Side-chain changes at the interface of a nanobody with a Spirochaetaceae protein

The target is a dinitrogenase iron-molybdenum cofactor biosynthesis domain-containing protein from Spirochaetaceae, or possibly one domain of it. The site of interest spans a loop near the N-terminus, a stretch of β-sheet and a lysine-bearing helix.

Target sequence: MIIGIPVKEKGADPLIDERFGRCNYFCIIDDKEQITFLENSAKDQASGAGGQSVKLLADEDVDTIISPHIGPKAMDAIKLLNINVFSLGDSITVTQALKNIKAGKLELVDSEKKGLKRV

The binder is a 124-residue nanobody with this starting sequence: QVQLQESGGGLVQAGESLRLSCAASGGTSSIQVMGWFRQAPGKEREFVASIVLEINLKYAMDFVKGRFTISRDNSKNTLYLQMNSLKPEDTAVYYCAAADSTEYFDRKEYYDYWGQGTQVTVSS

Co-folded model of the target and the binder:
């Protein structure tokens, strides 16, 4: 599981940014539980920042996103790329979000239904 | 009382490796983070790397990425720093530290317990 989280700044335990497509950085936690940061080059686009942000994360092999809000265009890209999205719940920092996902306390937004996807 | 004891420092040539160890003892059940700091002569103590113990989350400064690896014993009482490709600029006293909180675990002010330090000297 390689996790991407929108954050306000680089650091050890950064604050999560409410703006998925407009955040300054993505915090990436790799399969060895190591933190790296990706600068969000899409943040200043006139439009489509959310969808482009998803592509940037997918290029880093991110398969899981934790974010407070993701717009419908970003969700379309997420669905096409088979990325899982978890809602943030009460978390405000990266460490809090990671503890909560490991504890099963975060809600999966977009794929746990068995069978065919609707419409 | 939490006590931290570093070992494994010494004198090495540039390009060589050292492994630092830190044994934690006492009332260690409150510890949430363990990490390494270093202080070169005339400089402030600076963050190197840490582990958030519950989730095994690792963070290291850019200047050591790819060269230093932080890890811990399965018993959770011993922290390690594997230092590869050592440079003269890595010469410092290395301190083990631990914190009861995960807040700002790259900042020395948020660490509650400190070892005495171990000297690492890298000659050219």
């Amino acid at each position: 599981m390689i996790i991407g989280i929108p954050v306000k700044e680089k650091g050890a335990d950064p604050l999560i940014d409410e703006r998925f497509g407009r955040c300054n950085y993505f915090c990436i936690i790799d399969d060895k539980e190591q933190i790296t940061f990706l600068e969000n080059s899409a943040k200043d686009q006139a439009s489509g920042a959310g969808g482009q942000s998803v592509k940037l994360l997918a290029d880093e092999d991110v398969d899981t996103i934790i974010s407070p809000h993701i717009g419908p265009k970003a969700m379309d890209a997420i669905k096409l790329l088979n990325i899982n999205v978890f809602s943030l719940g009460d978390s405000i920092t990266v460490t809090q979000a990671l503890k909560n996902i490991k504890a099963g306390k975060l809600e999966l937004v977009d794929s746990e239904k068995k069978g065919l996807k609707r419409v | 009382q939490v006590q931290l004891q570093e070992s494994g420092g010494g004198l090495v040539q540039a390009g060589e490796s050292l492994r630092l160890s830190c044994a934690a003892s006492g009332g260690t059940s409150s510890i949430q983070v363990m990490g390494w700091f270093r202080q070169a002569p005339g400089k402030e103590r600076e963050f190197v790397a840490s582990i958030v113990l519950e989730i095994n989350l690792k963070y290291a400064m850019d200047f050591v990425k790819g060269r230093f690896t932080i890890s811990r014993d399965n018993s959770k009482n011993t922290l390690y720093l594997q230092m590869n490709s050592l440079k003269p600029e890595d010469t410092a006293v290395y301190y083990c530290a631990a914190a009861d909180s995960t807040e700002y675990f790259d900042r020395k002010e948020y660490y509650d317990y400190w070892g005495q330090g171990t000297q690492v000297t890298v000659s050219s």

Residues are numbered sequentially along each chain, without an antibody numbering scheme. All structures and effects described here are computed predictions, plausible but not confirmed by measurement.

In the starting design, the binder's CDR2 lies along a target strand, with binder K58 forming backbone hydrogen bonds to target E33 and I35. Neighbouring CDR2 side chains and parts of CDR3 reach the target's helix, between T95 and K102, and its loop, around A12.

The first step is I55F, and this variant is predicted to bind far less tightly than the starting design. Binder I55 rests against L98, K99 and K102 of the target helix and hydrogen-bonds to K102 through its backbone. With phenylalanine, no reliable complex emerges, which suggests that the ring is too bulky for this surface. Isoleucine stays.

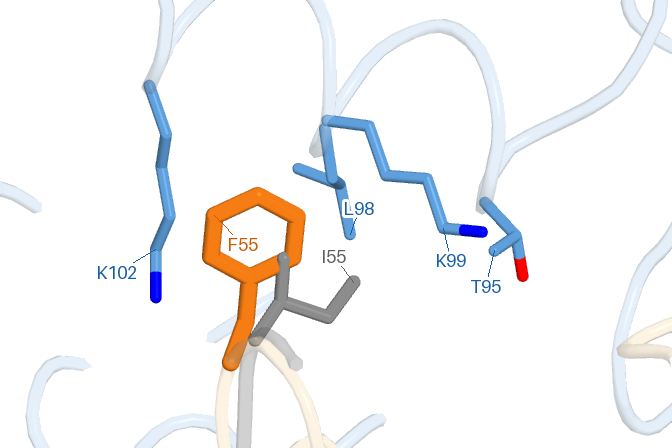
I55F laid onto the earlier design's pose near target L98, K99 and K102, with the old side chain gray, the new one orange and target residues blue. In every panel, a dashed line is a polar contact in that particular model; the text goes by what most predictions agree on, which may be fewer bonds.

What L57F/F105T does to predicted binding is weaken it greatly. Binder L57 sits in a hydrophobic patch formed by target I29, I35 and L98, while F105, in CDR3, covers target A12 and D13. The variant cannot be placed with confidence. Crowding at 57 and lost surface at 105 are both possible causes, and neither change is kept.

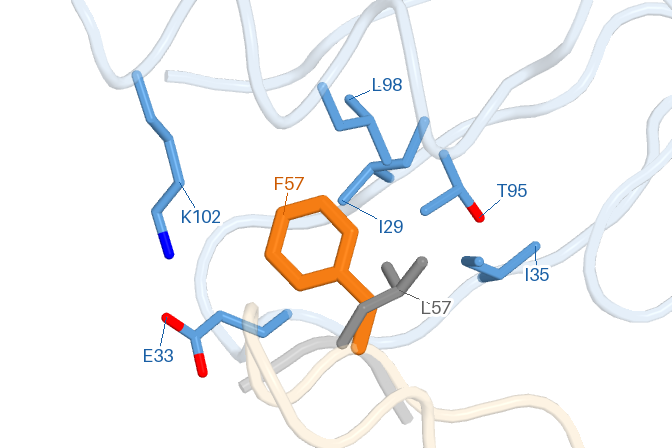
L57F among target I29, I35 and L98.

With Y59R applied, binding is expected to be sharply reduced. The CDR2 tyrosine spans the target's loop and strand, touching G11, A12, I35 and F37, whereas the arginine variant has no dependable binding geometry. A flexible, charged side chain is probably a poor substitute for a ring on this nonpolar surface, and Y59 remains.

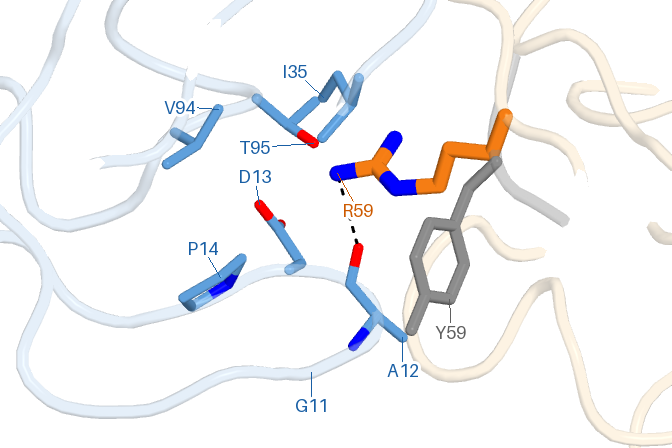
Y59R beside target G11, A12, D13 and I35.

The T102Y variant shows better modelled binding. In CDR3, threonine contacts only target T95, but tyrosine reaches K99 as well, one helical turn further on. A ring lying against the lysine's hydrocarbon stem may explain the gain, which comes even though binder D106 loses its packing and hydrogen bond with target A12. This variant becomes the best design so far.

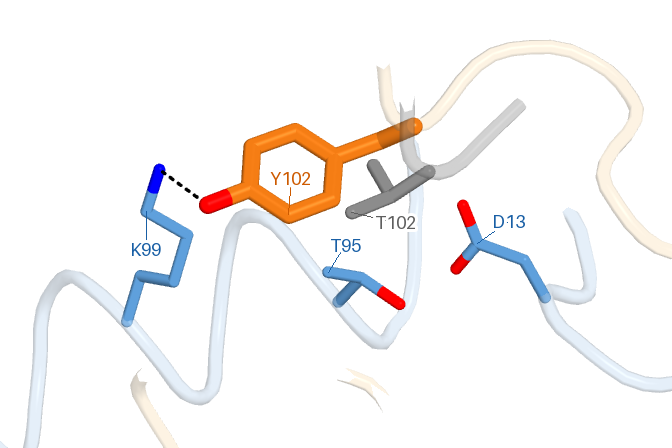
T102Y with target D13, T95 and K99.

Relative to the best design so far, L57I is predicted to strongly disfavor complex formation. Leucine's fit against target I29, I35 and L98 gives way to an uncertain placement of the binder. Because the two side chains share size and hydrophobicity, the patch seems sensitive to where the chain branches. Leucine is retained.

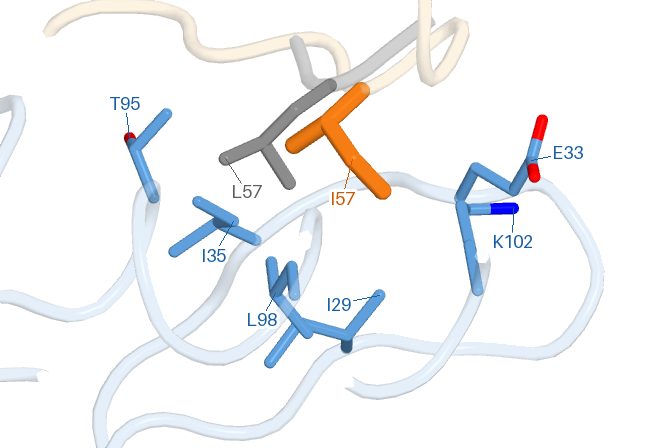
L57I facing target I29, I35 and L98.

Following V52T, the modelled complex shows severely impaired binding. Binder V52, in CDR2, leans on target T95, and the threonine variant finds no convincing position on the target. The shape is nearly the same, so the cost may come from putting a hydroxyl, which needs water or a hydrogen-bond partner, in place of a methyl. The change is dropped.

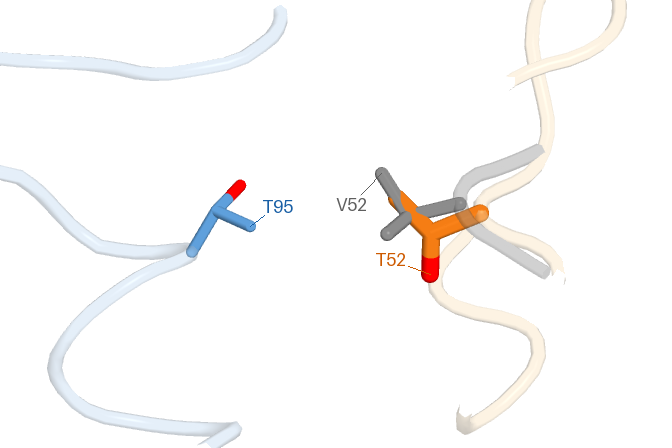
V52T laid onto the earlier design's pose beside target T95.

The D106V variant is predicted to bind far less tightly than the best design so far and is set aside. By now this CDR3 aspartate only grazes target A12, yet valine leaves the binder's placement unresolved. The contacts do not explain so large an effect.

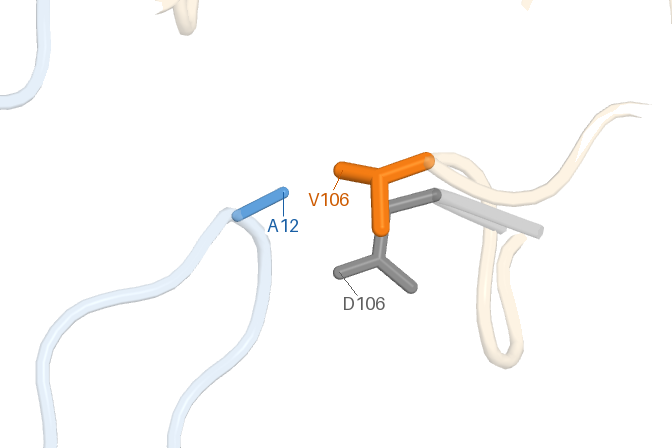
D106V next to target A12.

The computed effect of I55W/D106W is to weaken binding greatly. Tryptophans replace both the isoleucine lying against target L98, K99 and K102 and the aspartate skimming A12, and no trustworthy complex results. Excess bulk at 55 would agree with I55F, but either change could be responsible. Both are discarded.

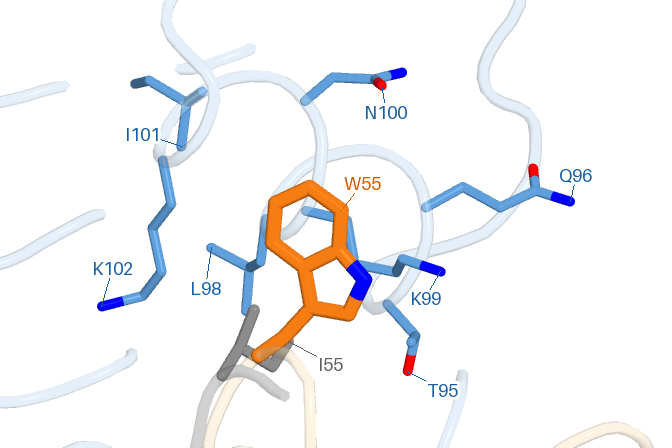
I55W laid onto the earlier design's pose near target L98, K99 and K102.

With Y102E/F105Y applied, predicted binding is roughly maintained. Binder E102 trades packing against target T95 and K99 for a salt bridge to K99. Binder Y105 still covers target A12 and D13, and adds hydrogen bonds to T95 and the A12 backbone. The new polar contacts may only repay the lost packing and displaced water, although the two effects cannot be separated. The pair is not carried forward.

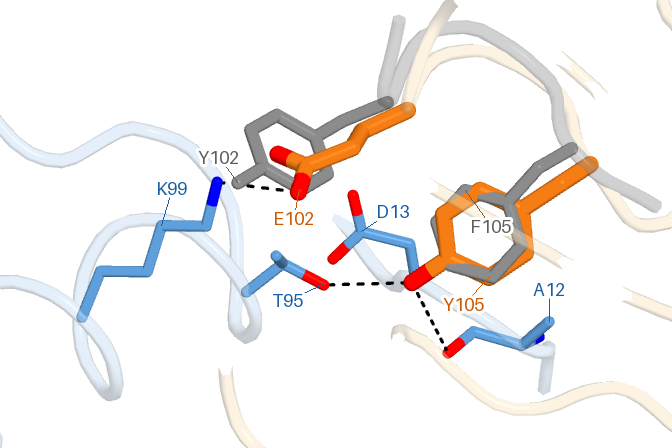
Y102E/F105Y with target A12, D13, T95 and K99.

The L57M variant shows much poorer binding in the model. Methionine is nonpolar but longer and more flexible than leucine, and no well-defined complex replaces the one in which leucine meets target I29, I35 and L98. Hydrophobicity alone again appears insufficient, and L57 stays.

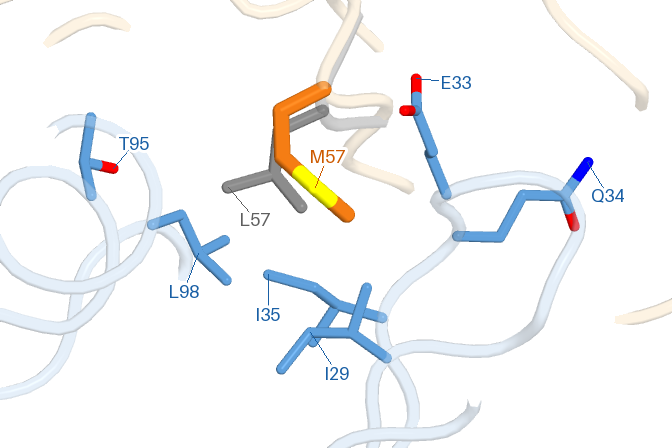
L57M near target I29, I35 and L98.

Relative to the best design so far, E54D/D100E is predicted to favor complex formation, and both changes are adopted. In CDR2, D54 keeps the salt bridge to target K99 with a shorter side chain, while CDR3 position 100 has no persistent target contact before or after. The backbone of binder K58 also gains a hydrogen bond to target Q34. A shorter acid may let CDR2 settle more favorably, but neither change is tested alone.

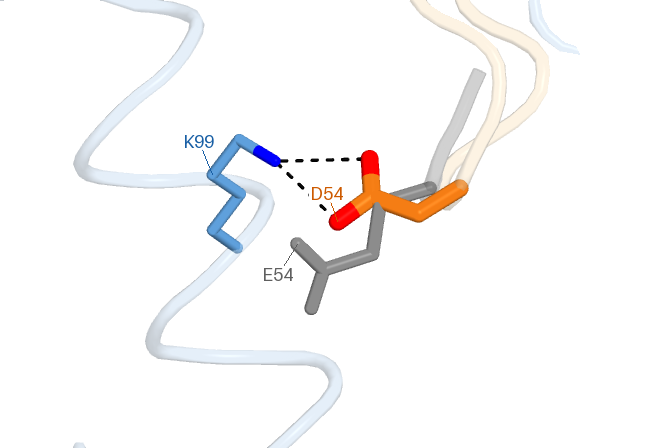
E54D beside target K99.

Following Y104G, the complex shows essentially unchanged predicted binding. Neither residue at this CDR3 position makes lasting contact with the target, which is consistent with a whole ring being removed at no clear cost. The design keeps Y104.

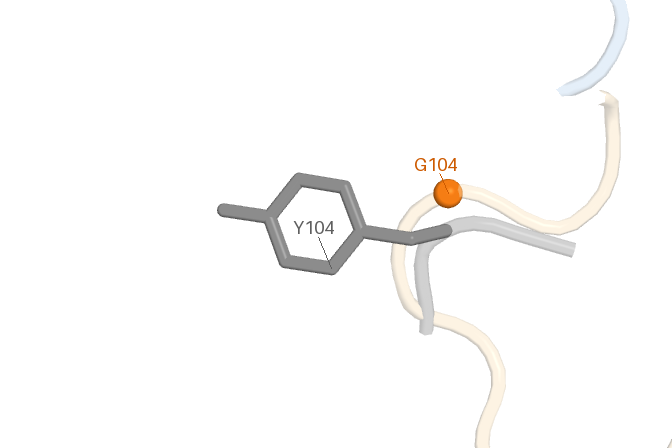
Y104G, with no target residue close enough to be drawn.

The V52Q/N56Y variant is expected to bind far less tightly than the best design so far. Beforehand, binder V52 brushes target T95 and K99, and N56, also in CDR2, hydrogen-bonds to target E33. Afterwards there is no credible bound arrangement. A polar group at 52, loss of the bond from 56 or added bulk could each contribute, and neither change is retained.

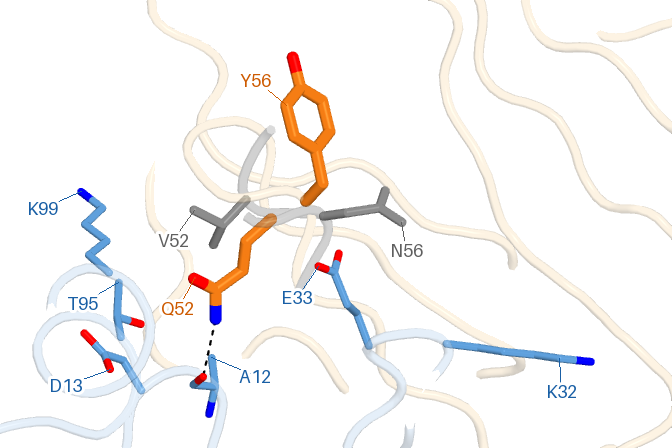
V52Q/N56Y with target K32, E33, T95 and K99.

What L57D/F105Q does to modelled binding is weaken it severely. Polar side chains replace the leucine against target I29, I35 and L98 and the phenylalanine against A12 and D13, and the binder no longer has a reliable position. Burying a carboxylate among hydrophobic residues is a likely penalty, though glutamine may share the responsibility. The pair is dropped.

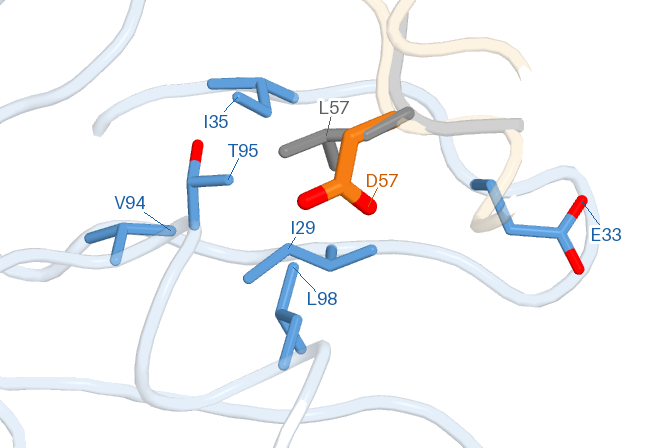
L57D laid onto the earlier design's pose among target I29, I35 and L98.

With F105M applied, binding is predicted to be enhanced, and the change is carried forward. Methionine lies against target A12 and D13 just as phenylalanine does, so the contacts alone do not explain the gain. Its flexible chain may follow the loop's contour more closely than a rigid ring.

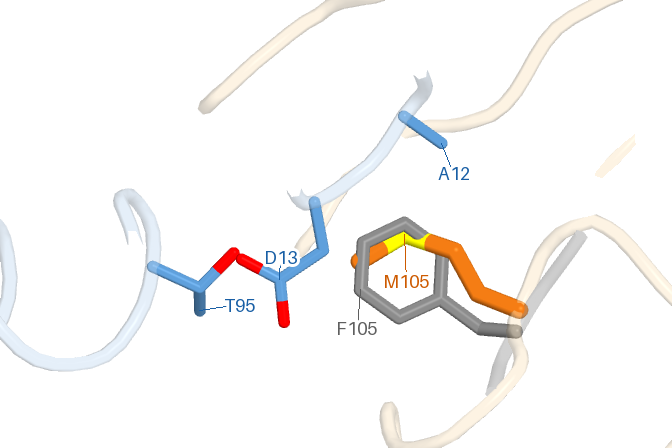
F105M with target A12, D13 and T95.

The S50P/Y102L variant shows poorer computed binding and is not kept. CDR2 position 50 only skims target A12 as either serine or proline, while leucine at 102 loses most of the tyrosine's contact with target T95 and K99. That loss is a plausible cause, although proline may also strain the backbone.

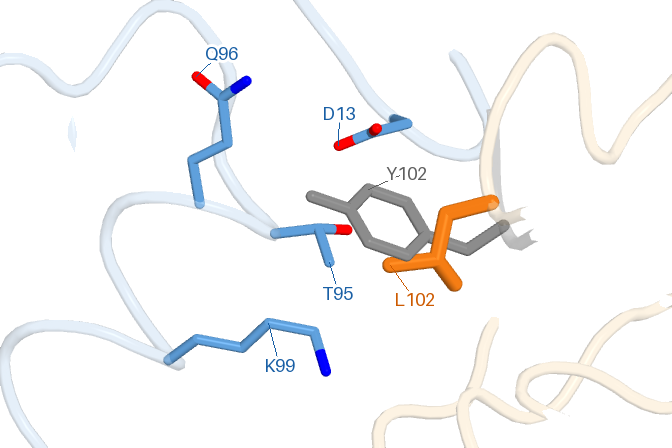
Y102L near target T95, Q96 and K99.

Relative to the best design so far, Y102F seems to leave predicted complex formation about the same. Phenylalanine preserves the packing against target T95 and K99 and also meets Q96, which suggests that the ring matters more than the hydroxyl. Tyrosine remains in place.

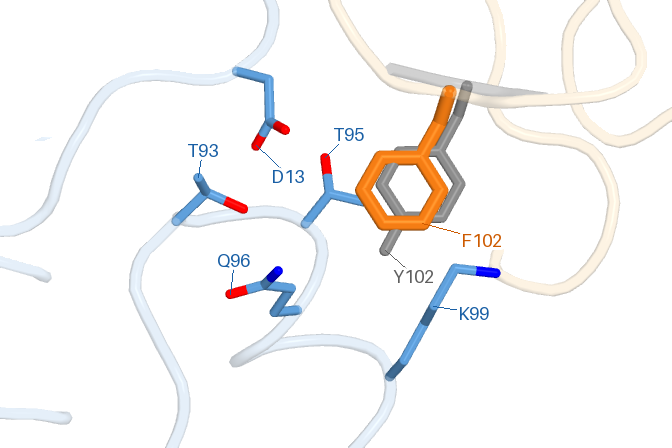
Y102F beside target T95, Q96 and K99.

The best design overall is E54D/D100E/T102Y/F105M, which has a confidently modelled interface and is predicted to bind far better than the starting nanobody.

Final sequence: QVQLQESGGGLVQAGESLRLSCAASGGTSSIQVMGWFRQAPGKEREFVASIVLDINLKYAMDFVKGRFTISRDNSKNTLYLQMNSLKPEDTAVYYCAAAESYEYMDRKEYYDYWGQGTQVTVSS

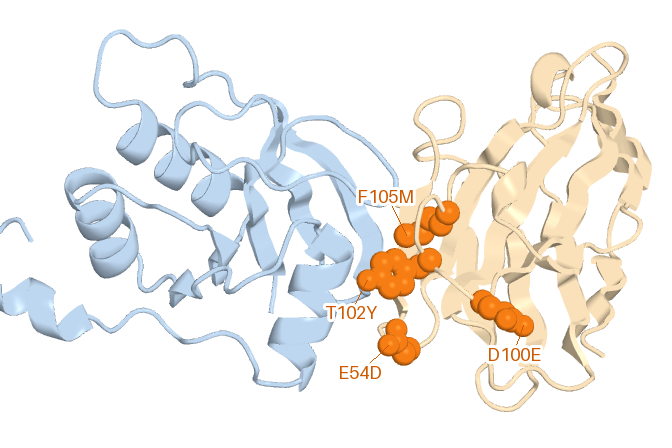
The whole final complex, with the target pale blue, the binder pale orange and the side chains that differ from the start as orange spheres.

Against this target, the predictions favor a binder anchored by CDR2. Binder K58 pairs its backbone with the target strand, N56 hydrogen-bonds to target E33, and I55 rests on the helix. Leucine at 57 suits the patch around target I29 and I35, and tyrosine at 59 joins strand to loop. Small, nonpolar V52 meets target T95, while an acid at 54 pairs with target K99. From CDR3, the favored side chains are an aromatic ring at 102 against the helix and methionine at 105 against the loop. The framework completes the final interface, with binder F47 on target A12 and binder D62 forming a salt bridge to target K10.

The predictions argue against aromatic bulk at 55, even conservative replacements at 57, arginine at 59, polar side chains at 52 and hydrophobic replacements for D106. They favor preserving the shapes of the nonpolar CDR2 side chains while refining the contacts around them.